Student: The target is a lipopolysaccharide cholinephosphotransferase from Clostridium, or possibly one domain of it.

Its sequence is: MSIKDELSALDDVDDHLCSRVKENNINTIATACSLKEAQGIMLNILKEVHKLSEKYGLTYFITDGTLLGAVRHKGFIPWDDDLDIAMPRNDYEIFKEVAKDELPKELFLQTVDTDPNYDLYNIPMKIRHNSSVLIEKGEEEKTYHNGIYIDIFPLDRVPDTRLKHGIQKGLSKLLINMKMDISFEDGINIKSITRSFLQLIGKLIPYRTVRKILYSTLKWSKRSKSPNFYYGVDLTWPNEFSEEEIFPLTLMEFEGEKFWGPKDFNSLLTRTYGDYMSLPKEEEREMHSTFIGLK

The starting minibinder is: SASNELQFIMLDLLMDFFDPPLTDEDDRRLEELERRFKAAKTDEERQAVVDDMYDFVESVADKGNISVLRRFLHKLRPK

Backbone model:
């Protein structure tokens, strides 16, 4: 088992071995699988998303590393353990509702509402494969559904005014900071004391309340005439996407199938990855998972 | 090159967006990385600073166990 041998050498597995074995019993309940097998499962999930999206006339497109893979490799980047797609907000919400009833039984729609322990990560929604396990670095002790998955990001228009945009970003940043597990270990200075005070205040406000307020601002994004989007109001990532770069969508080859992709993939990929047609050095080729297996 | 510059800018924006708590030493390390990037004359020098910036952001995420930051750092890594 080459993947199992590789994963057994990882430092973070050693650091958390007792906790992971006791809580999840990973080495007993799942058998390590190849990355190619994991990619096959992710591809099958994407095919179900495509099928449902075509059935209901919903818009999605491949993005990030998945888009790069389509352009450069006509499929997965060989060392990639991620699959990312995006949907405009309206299509994202409709997909979320129809998927509850129509995904195959082996698939689980993961949101903060469907998986209570997933409330730290309301970005993006995931579709999980039930008969598998993917453990991410730093998340060995988490109790949420940890099957092999794909990510689905919403797209929201940037609000029309700088004030509305700033409020949305501020609330999003507050939510992210409320979920950070940050220790006060670096000695005492004015910056450390101030940060600890702000974090205490942030913890006194319920996460659900801040999220509800943030989501009330969705009307600003829905009414916006801005040509720009970001990855949802939950994640006002500074990398914005123009409508002109994305639409109209085009079908792109990926793993011998056709999936929707953005019109100006070159602009998007250049902004994110630079000289994206050149491969990174072998030592820079990283997976984000520390273990992948089948039950 | 433009590729190295975009990578460094994206990492710097990632740090600004997440605004993780930094020790005084980490603040100085970040300032030094920014200084080194501005001073770099060759693509090899710029790439070395970019590589060190990735390592720096990862170390901050690890020290604070900031899984969200680690996840987005992964999305920015060269593939």
């Amino acid at each position: 088992m080459s993947i199992k041998d590789e994963l057994s050498a990882l430092d973070d597995v050693d650091d958390h071995l007792c906790s992971r074995v006791k809580e999840n019993n990973i080495n007993t309940i799942a058998t390590a699988c190849s990355l190619k097998e994991a990619q096959g499962i992710m591809l099958n999930i994407l095919k179900e998303v495509h099928k449902l999206s075509e059935k209901y006339g919903l818009t999605y497109f491949i993005t990030d590393g998945t888009l790069l893979g389509a352009v450069r490799h006509k499929g997965f980047i060989p060392w990639d353990d991620d699959l990312d797609i995006a949907m405009p907000r309206n299509d994202y919400e409709i997909f979320k509702e129809v998927a509850k009833d129509e995904l195959p039984k082996e698939l689980f729609l993961q949101t903060v509402d469907t998986d209570p322990n997933y409330d730290l990560y309301n970005i993006p929604m995931k579709i999980r494969h039930n008969s598998s396990v993917l453990i991410e670095k730093g998340e060995e002790e988490k109790t949420y559904h940890n099957g092999i998955y794909i990510d689905i990001f919403p797209l929201d228009r940037v609000p029309d005014t700088r004030l509305k945009h700033g409020i949305q970003k501020g609330l999003s940043k507050l939510l992210i900071n409320m979920k950070m597990d940050i220790s006060f270990e670096d000695g005492i200075n004015i910056k450390s004391i101030t940060r600890s005070f702000l974090q205490l205040i942030g913890k006194l406000i319920p996460y659900r309340t801040v999220r509800k307020i943030l989501y009330s601002t969705l009307k600003w994004s829905k009414r916006s005439k801005s040509p720009n989007f970001y990855y949802g109001v939950d994640l006002t990532w500074p990398n914005e996407f123009s409508e002109e770069e994305i639409f109209p969508l085009t079908l792109m080859e990926f793993e011998g199938e056709k999936f929707w992709g953005p019109k100006d993939f070159n602009s998007l990929l250049t902004r994110t990855y630079g000289d994206y047609m050149s491969l990174p050095k072998e030592e820079e080729r990283e997976m984000h998972s520390t273990f992948i297996g089948l039950k | 090159s433009a590729s190295n510059e975009l990578q460094f800018i994206m990492l710097d924006l990632l740090m600004d967006f997440f605004d993780p708590p930094l020790t005084d030493e980490d603040d100085r390390r970040l300032e030094e990385l920014e200084r080194r990037f501005k001073a770099a004359k060759t693509d090899e020098e710029r790439q070395a600073v970019v590589d060190d910036m990735y390592d720096f952001v990862e170390s901050v995420a690890d020290k604070g166990n900031i899984s969200v930051l680690r996840r987005f750092l992964h999305k920015l890594r060269p593939k």

What is the site like?

Tutor: It includes an acidic cluster around Asp82, Asp84 and Asp151, a nonpolar patch at Trp237 and Pro238, and helices bearing Lys173 and Arg195. All structures and outcomes here are computed predictions about the interface, not measurements. Mutations are always in the binder, and the partners they touch are the target's.

Student: What does Leu13→Glu do? That leucine, in helix 1, rests against Pro238.

Tutor: The model makes this variant far more likely to bind, so Glu13 is carried forward. It keeps the Pro238 contact, and binder Arg71 gains a hydrogen bond to Tyr149. The contacts don't readily explain so large a gain.

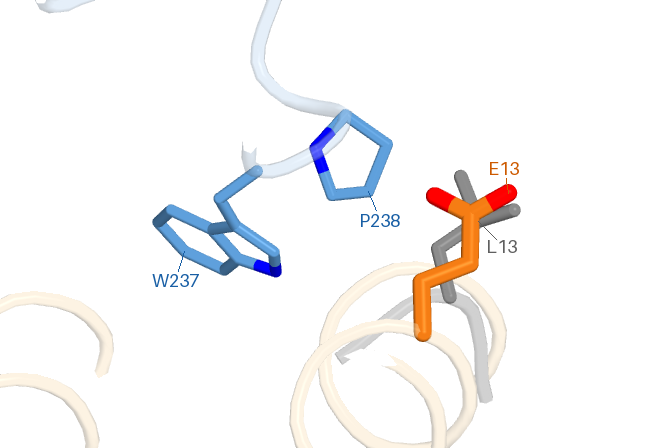
Leu13→Glu beside Trp237 and Pro238, with the old side chain gray, the new one orange and target residues blue. Here and below, any dashes link polar atoms that lie close in one sampled model; some don't hold up in repeat predictions, and the text doesn't count them.

Student: And Leu14→Phe/Asp16→Asn? Leu14 touches Trp237, while Asp16 has a backbone hydrogen bond and a salt bridge with Lys173.

Tutor: Binding is predicted to be less likely than for the best design so far, so neither stays. Phe14 meets Pro238 instead, and Asn16 only grazes Lys173. Either lost interaction could be responsible.

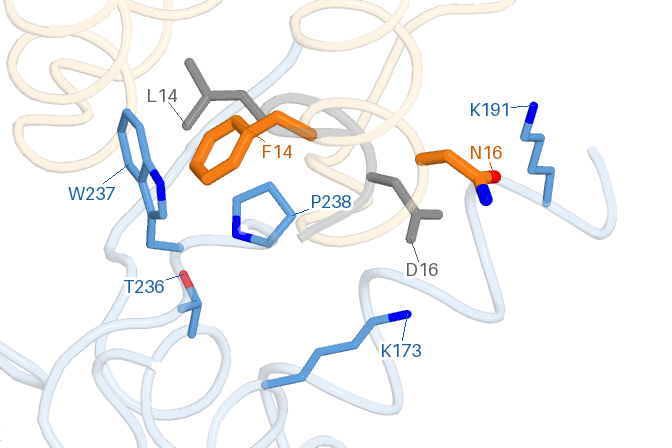
Leu14→Phe/Asp16→Asn near target Lys173, Trp237 and Pro238.

Student: What about His74→Ser/Lys75→Met, in helix 4? His74 lies against Met287 and His288, and Lys75 pairs with Asp82, Asp84 and Asp151.

Tutor: It is far less likely to bind, by the model, which cannot place it reliably. Removing a positive charge from three aspartates is a plausible cause, though losing the histidine may contribute.

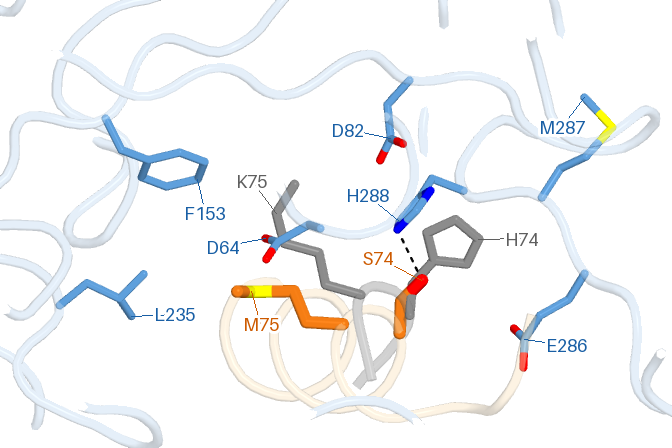
His74→Ser/Lys75→Met near target Asp82, Phe153, Met287 and His288.

Student: How does Asp24→Thr/Lys79→Asp fare? Asp24, in helix 2, sits near the similarly charged Asp186. The terminal Lys79 touches Gly65, Ile77 and Tyr273, with a backbone hydrogen bond to Arg72.

Tutor: Predicted binding becomes much less likely, with no dependable bound structure. Any relief of repulsion at position 24 may be outweighed by losing the long lysine.

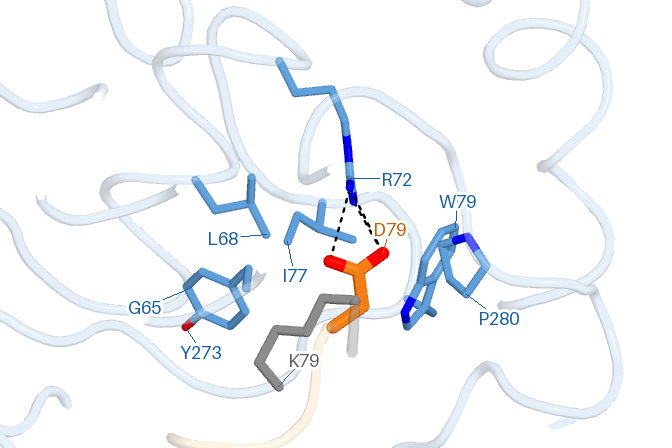
Lys79→Asp among target Gly65, Arg72, Ile77 and Tyr273.

Student: And Leu22→Ala/Lys79→Gln? That changes the same lysine, plus a loop leucine that just brushes Asp186.

Tutor: The model finds this far less likely to bind and gives no trustworthy placement. Since Leu22 contributes little contact, suspicion falls on position 79.

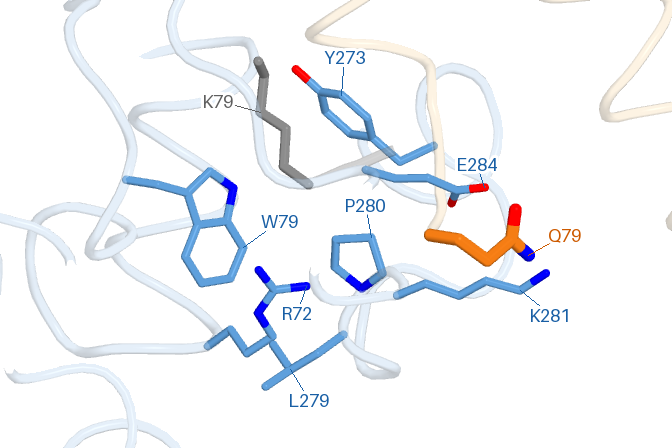
Lys79→Gln, laid onto the earlier design's pose, near target Arg72, Trp79 and Tyr273.

Student: What of Ile66→Phe/Lys79→Asp? Here the lysine changes alongside a loop residue touching Met180.

Tutor: Binding is far less likely in the prediction. Phe66 still meets Met180, while Asp79 pairs with Arg72 and touches target Trp79 and Pro280. The new salt bridge apparently cannot replace the lysine's contacts, though Phe66 may share the blame.

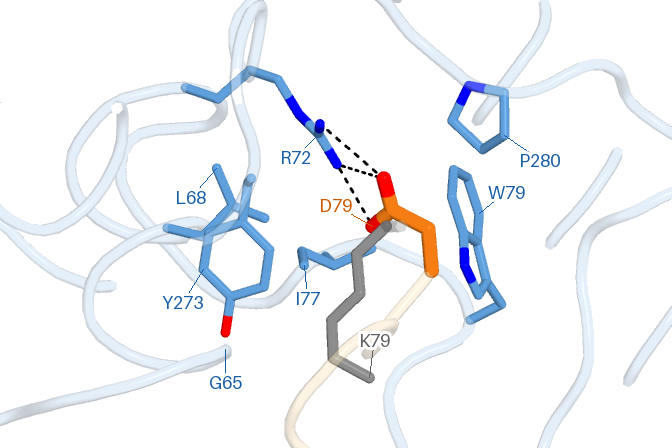
Lys79→Asp with target Arg72, Trp79, Tyr273 and Pro280.

Student: And Asp27→Glu/Arg70→Pro/Arg77→Gln? Asp27 hydrogen-bonds to Asn189, Arg70 to the backbone of Lys137, and Arg77 forms a salt bridge with Glu286.

Tutor: By the model, it is much less likely to bind. Glu27 keeps its bond, Pro70 has no lasting contact, and Gln77 hydrogen-bonds to Glu286 without pairing charges. Proline may also distort helix 4.

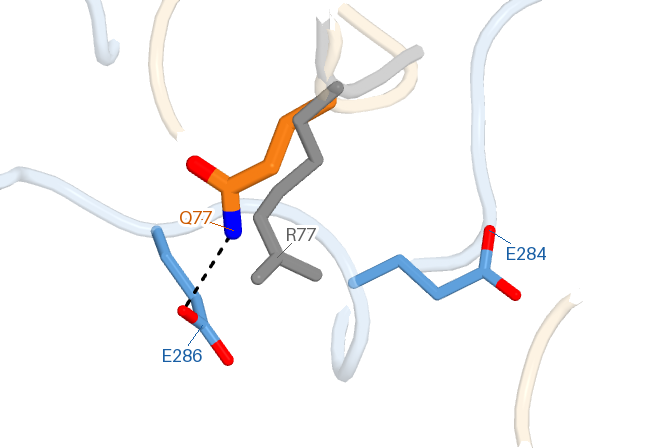
Arg77→Gln beside target Glu284 and Glu286.

Student: What happens with Asp62→Glu/Phe72→Ile? Asp62, in helix 3, pairs with Lys137. Phe72, in helix 4, contacts Ile123, Phe153, Leu235 and Trp237.

Tutor: It is predicted to be about as likely to bind, and the best design so far stands. Glu62 hardly reaches Lys137, and Ile72 retains only Trp237, which may be the contact that matters there.

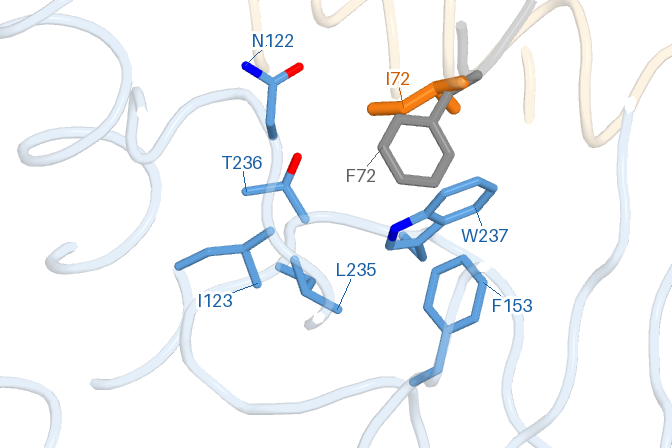
Phe72→Ile near target Ile123, Phe153, Leu235 and Trp237.

Student: And Phe18→His? That helix 1 ring leans on Ile176.

Tutor: This variant is computed to be far less likely to bind, and its placement is uncertain. In these surroundings, polar histidine may be a poor substitute for a nonpolar contact.

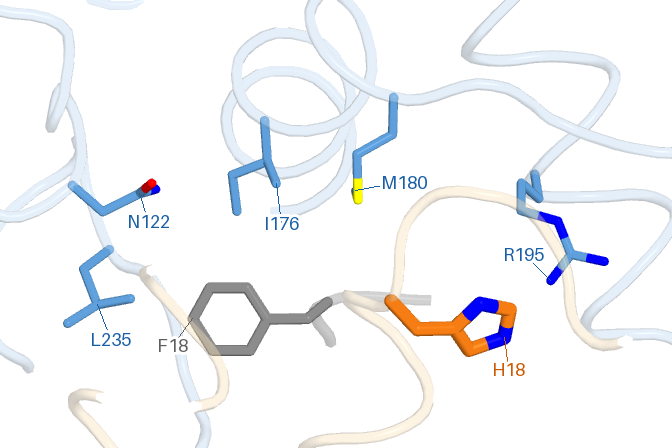
Phe18→His, laid onto the earlier design's pose, near target Ile176 and Met180.

Student: How about Leu6→Tyr/Ile9→Ser/Pro21→Phe, all in helix 1? Leu6 grazes Arg271, Ile9 has no consistent partner, and Pro21 brushes Met180 and Arg195.

Tutor: The model rates it more likely to bind, and all three are kept. Tyr6 hydrogen-bonds to Asn239 and lies against Arg271 and Thr272. Phe21 meets Asn177, Ile182 and Arg195, while Ser9 remains unengaged. The larger rings plausibly fill loose spots, but no mutation is isolated.

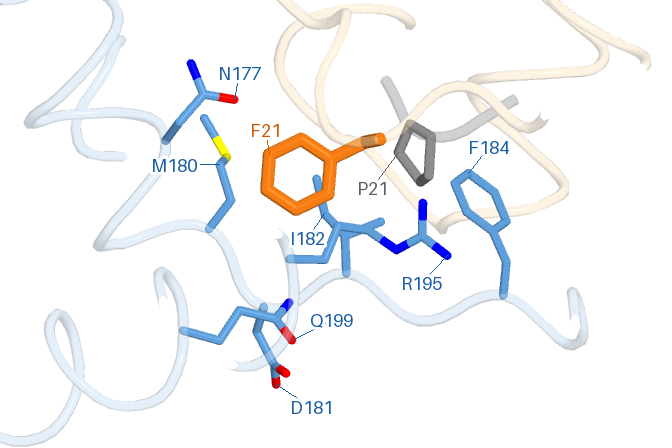
Pro21→Phe among target Asn177, Met180, Ile182 and Arg195.

Student: What about Phe18→His/Lys63→Arg? Phe18 now rests on Met180, and Lys63, in helix 3, on Phe184.

Tutor: Binding becomes more likely, by the model, so both carry forward. His18 holds the Met180 contact, and Arg63 has no stable partner. Binder Pro20 and Phe21 gain contacts with Asn177 and Met180, respectively. Perhaps nearby Phe21 reshapes the surroundings so that histidine now fits, though Arg63 could also matter.

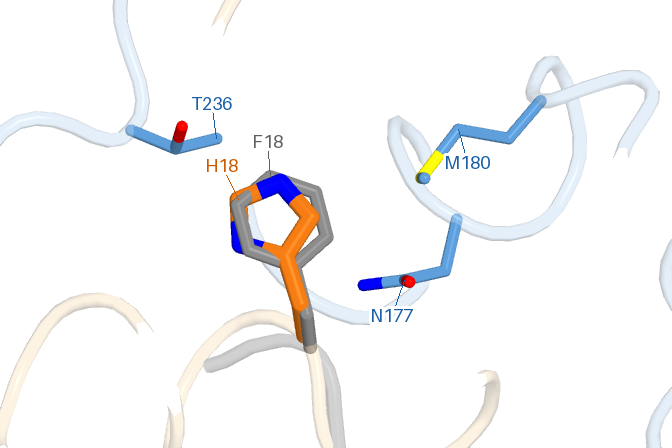
Phe18→His beside target Asn177, Met180 and Thr236.

Student: And His18→Thr/Asp62→Glu/Lys79→Trp? The old residues touch Met180, Lys137 and the Gly65, Arg72 and Ile77 group, respectively.

Tutor: The prediction is that it is far less likely to bind. Thr18 only skims Asn177 and Met180, and Glu62 keeps the salt bridge. Trp79 retains the backbone bond but trades Gly65 and Ile77 for Tyr273. Poorer fit at 18, 79 or both seems likely.

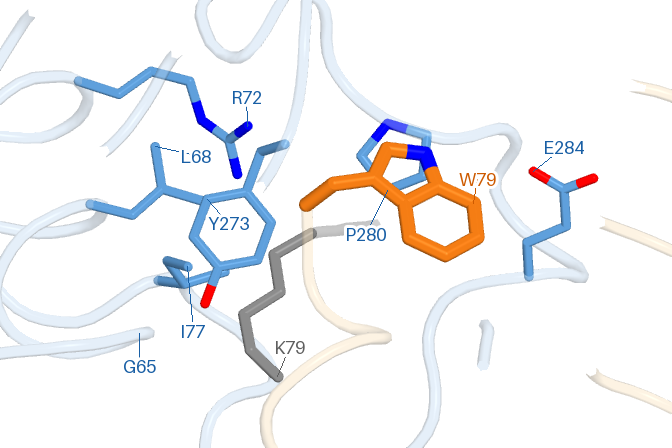
Lys79→Trp near target Gly65, Arg72, Ile77 and Tyr273.

Student: What does Asp16→Asn do alone? Asp16 has its backbone hydrogen bond to Lys173.

Tutor: The modelled chance of binding is essentially unchanged, and Asp16 stays. The bond survives, as it needs no particular side chain. This hints that Leu14→Phe caused the earlier paired loss, although the background differed.

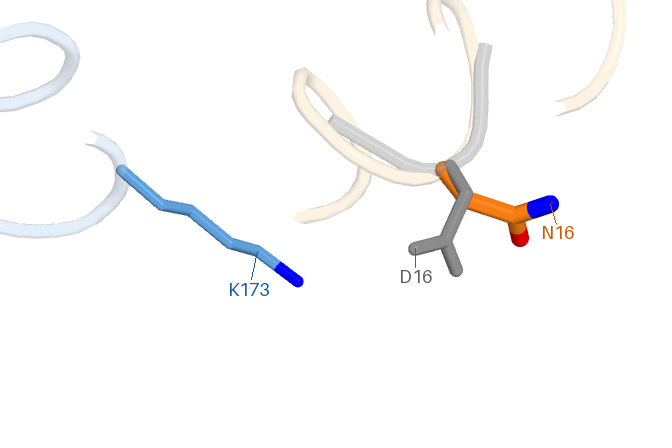
Asp16→Asn beside target Lys173.

Student: And Gln7→Phe/His74→Arg? Gln7, in helix 1, hydrogen-bonds to the backbone of Thr272, and His74 touches Asp82, Met287 and His288.

Tutor: That is much less likely to bind, according to the model. Phe7 touches Thr272 without the hydrogen bond. Arg74 keeps His288 and pairs with Glu136, but leaves Asp82 and Met287. The lost interactions may outweigh the added salt bridge.

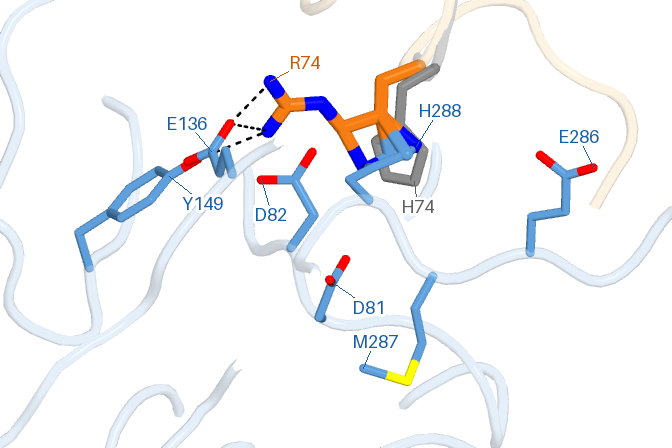
His74→Arg among target Asp82, Glu136, Met287 and His288.

Student: What about Pro20→Ile/Leu69→Phe? Pro20, late in helix 1, touches Asn177 and has a backbone hydrogen bond to Arg195. Leu69, in helix 4, has no regular partner.

Tutor: It comes out more likely to bind in the model, and both are kept. Ile20 preserves the bond and nestles against Thr194 and Arg195, while Phe69 remains unengaged. Binder His18 gains hydrogen bonds to Asn177 and Thr236. Better seating of this helix end may explain it, though Phe69 could help indirectly.

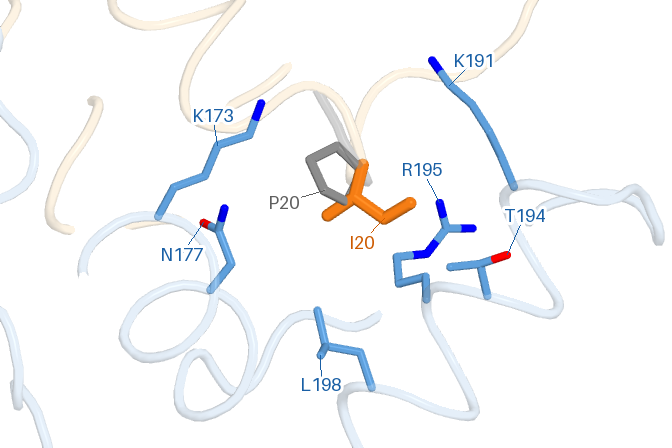
Pro20→Ile near target Asn177, Thr194 and Arg195.

Student: Which design is best overall?

Tutor: The one carrying Leu6→Tyr/Ile9→Ser/Leu13→Glu/Phe18→His/Pro20→Ile/Pro21→Phe/Lys63→Arg/Leu69→Phe. It is predicted to be far more likely to bind than the start, with a confidently modelled interface.

Its sequence is: SASNEYQFSMLDELMDFHDIFLTDEDDRRLEELERRFKAAKTDEERQAVVDDMYDFVESVADRGNISVFRRFLHKLRPK

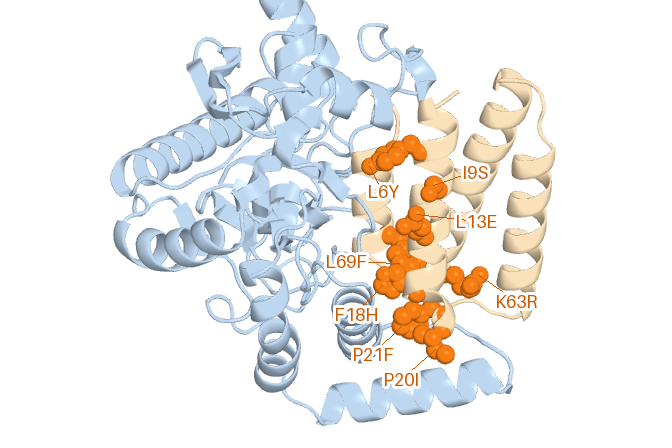
The final complex, with the target pale blue, the binder pale orange and side chains that differ from the start as orange spheres.

Student: So what does this target want from a binder?

Tutor: The predictions favor positive side chains facing its acids: binder Lys75 at the three aspartates, and Arg71 at Glu136 and Glu139. They also favor keeping binder His74 and Lys79, since every variant replacing either fares far worse, though always alongside other mutations.

Along helix 1, they favor glutamate at 13, the one gain traced to a single mutation. Favored combinations have aromatic rings at 6 and 21, a hydrogen-bonding glutamine at 7 and a branched nonpolar residue at 20. Histidine at 18 appears to depend on its context, while 16, 62 and 72 seem to tolerate modest changes.

They argue against proline at 70, phenylalanine at 14, and giving up well-fitted contacts for a new salt bridge.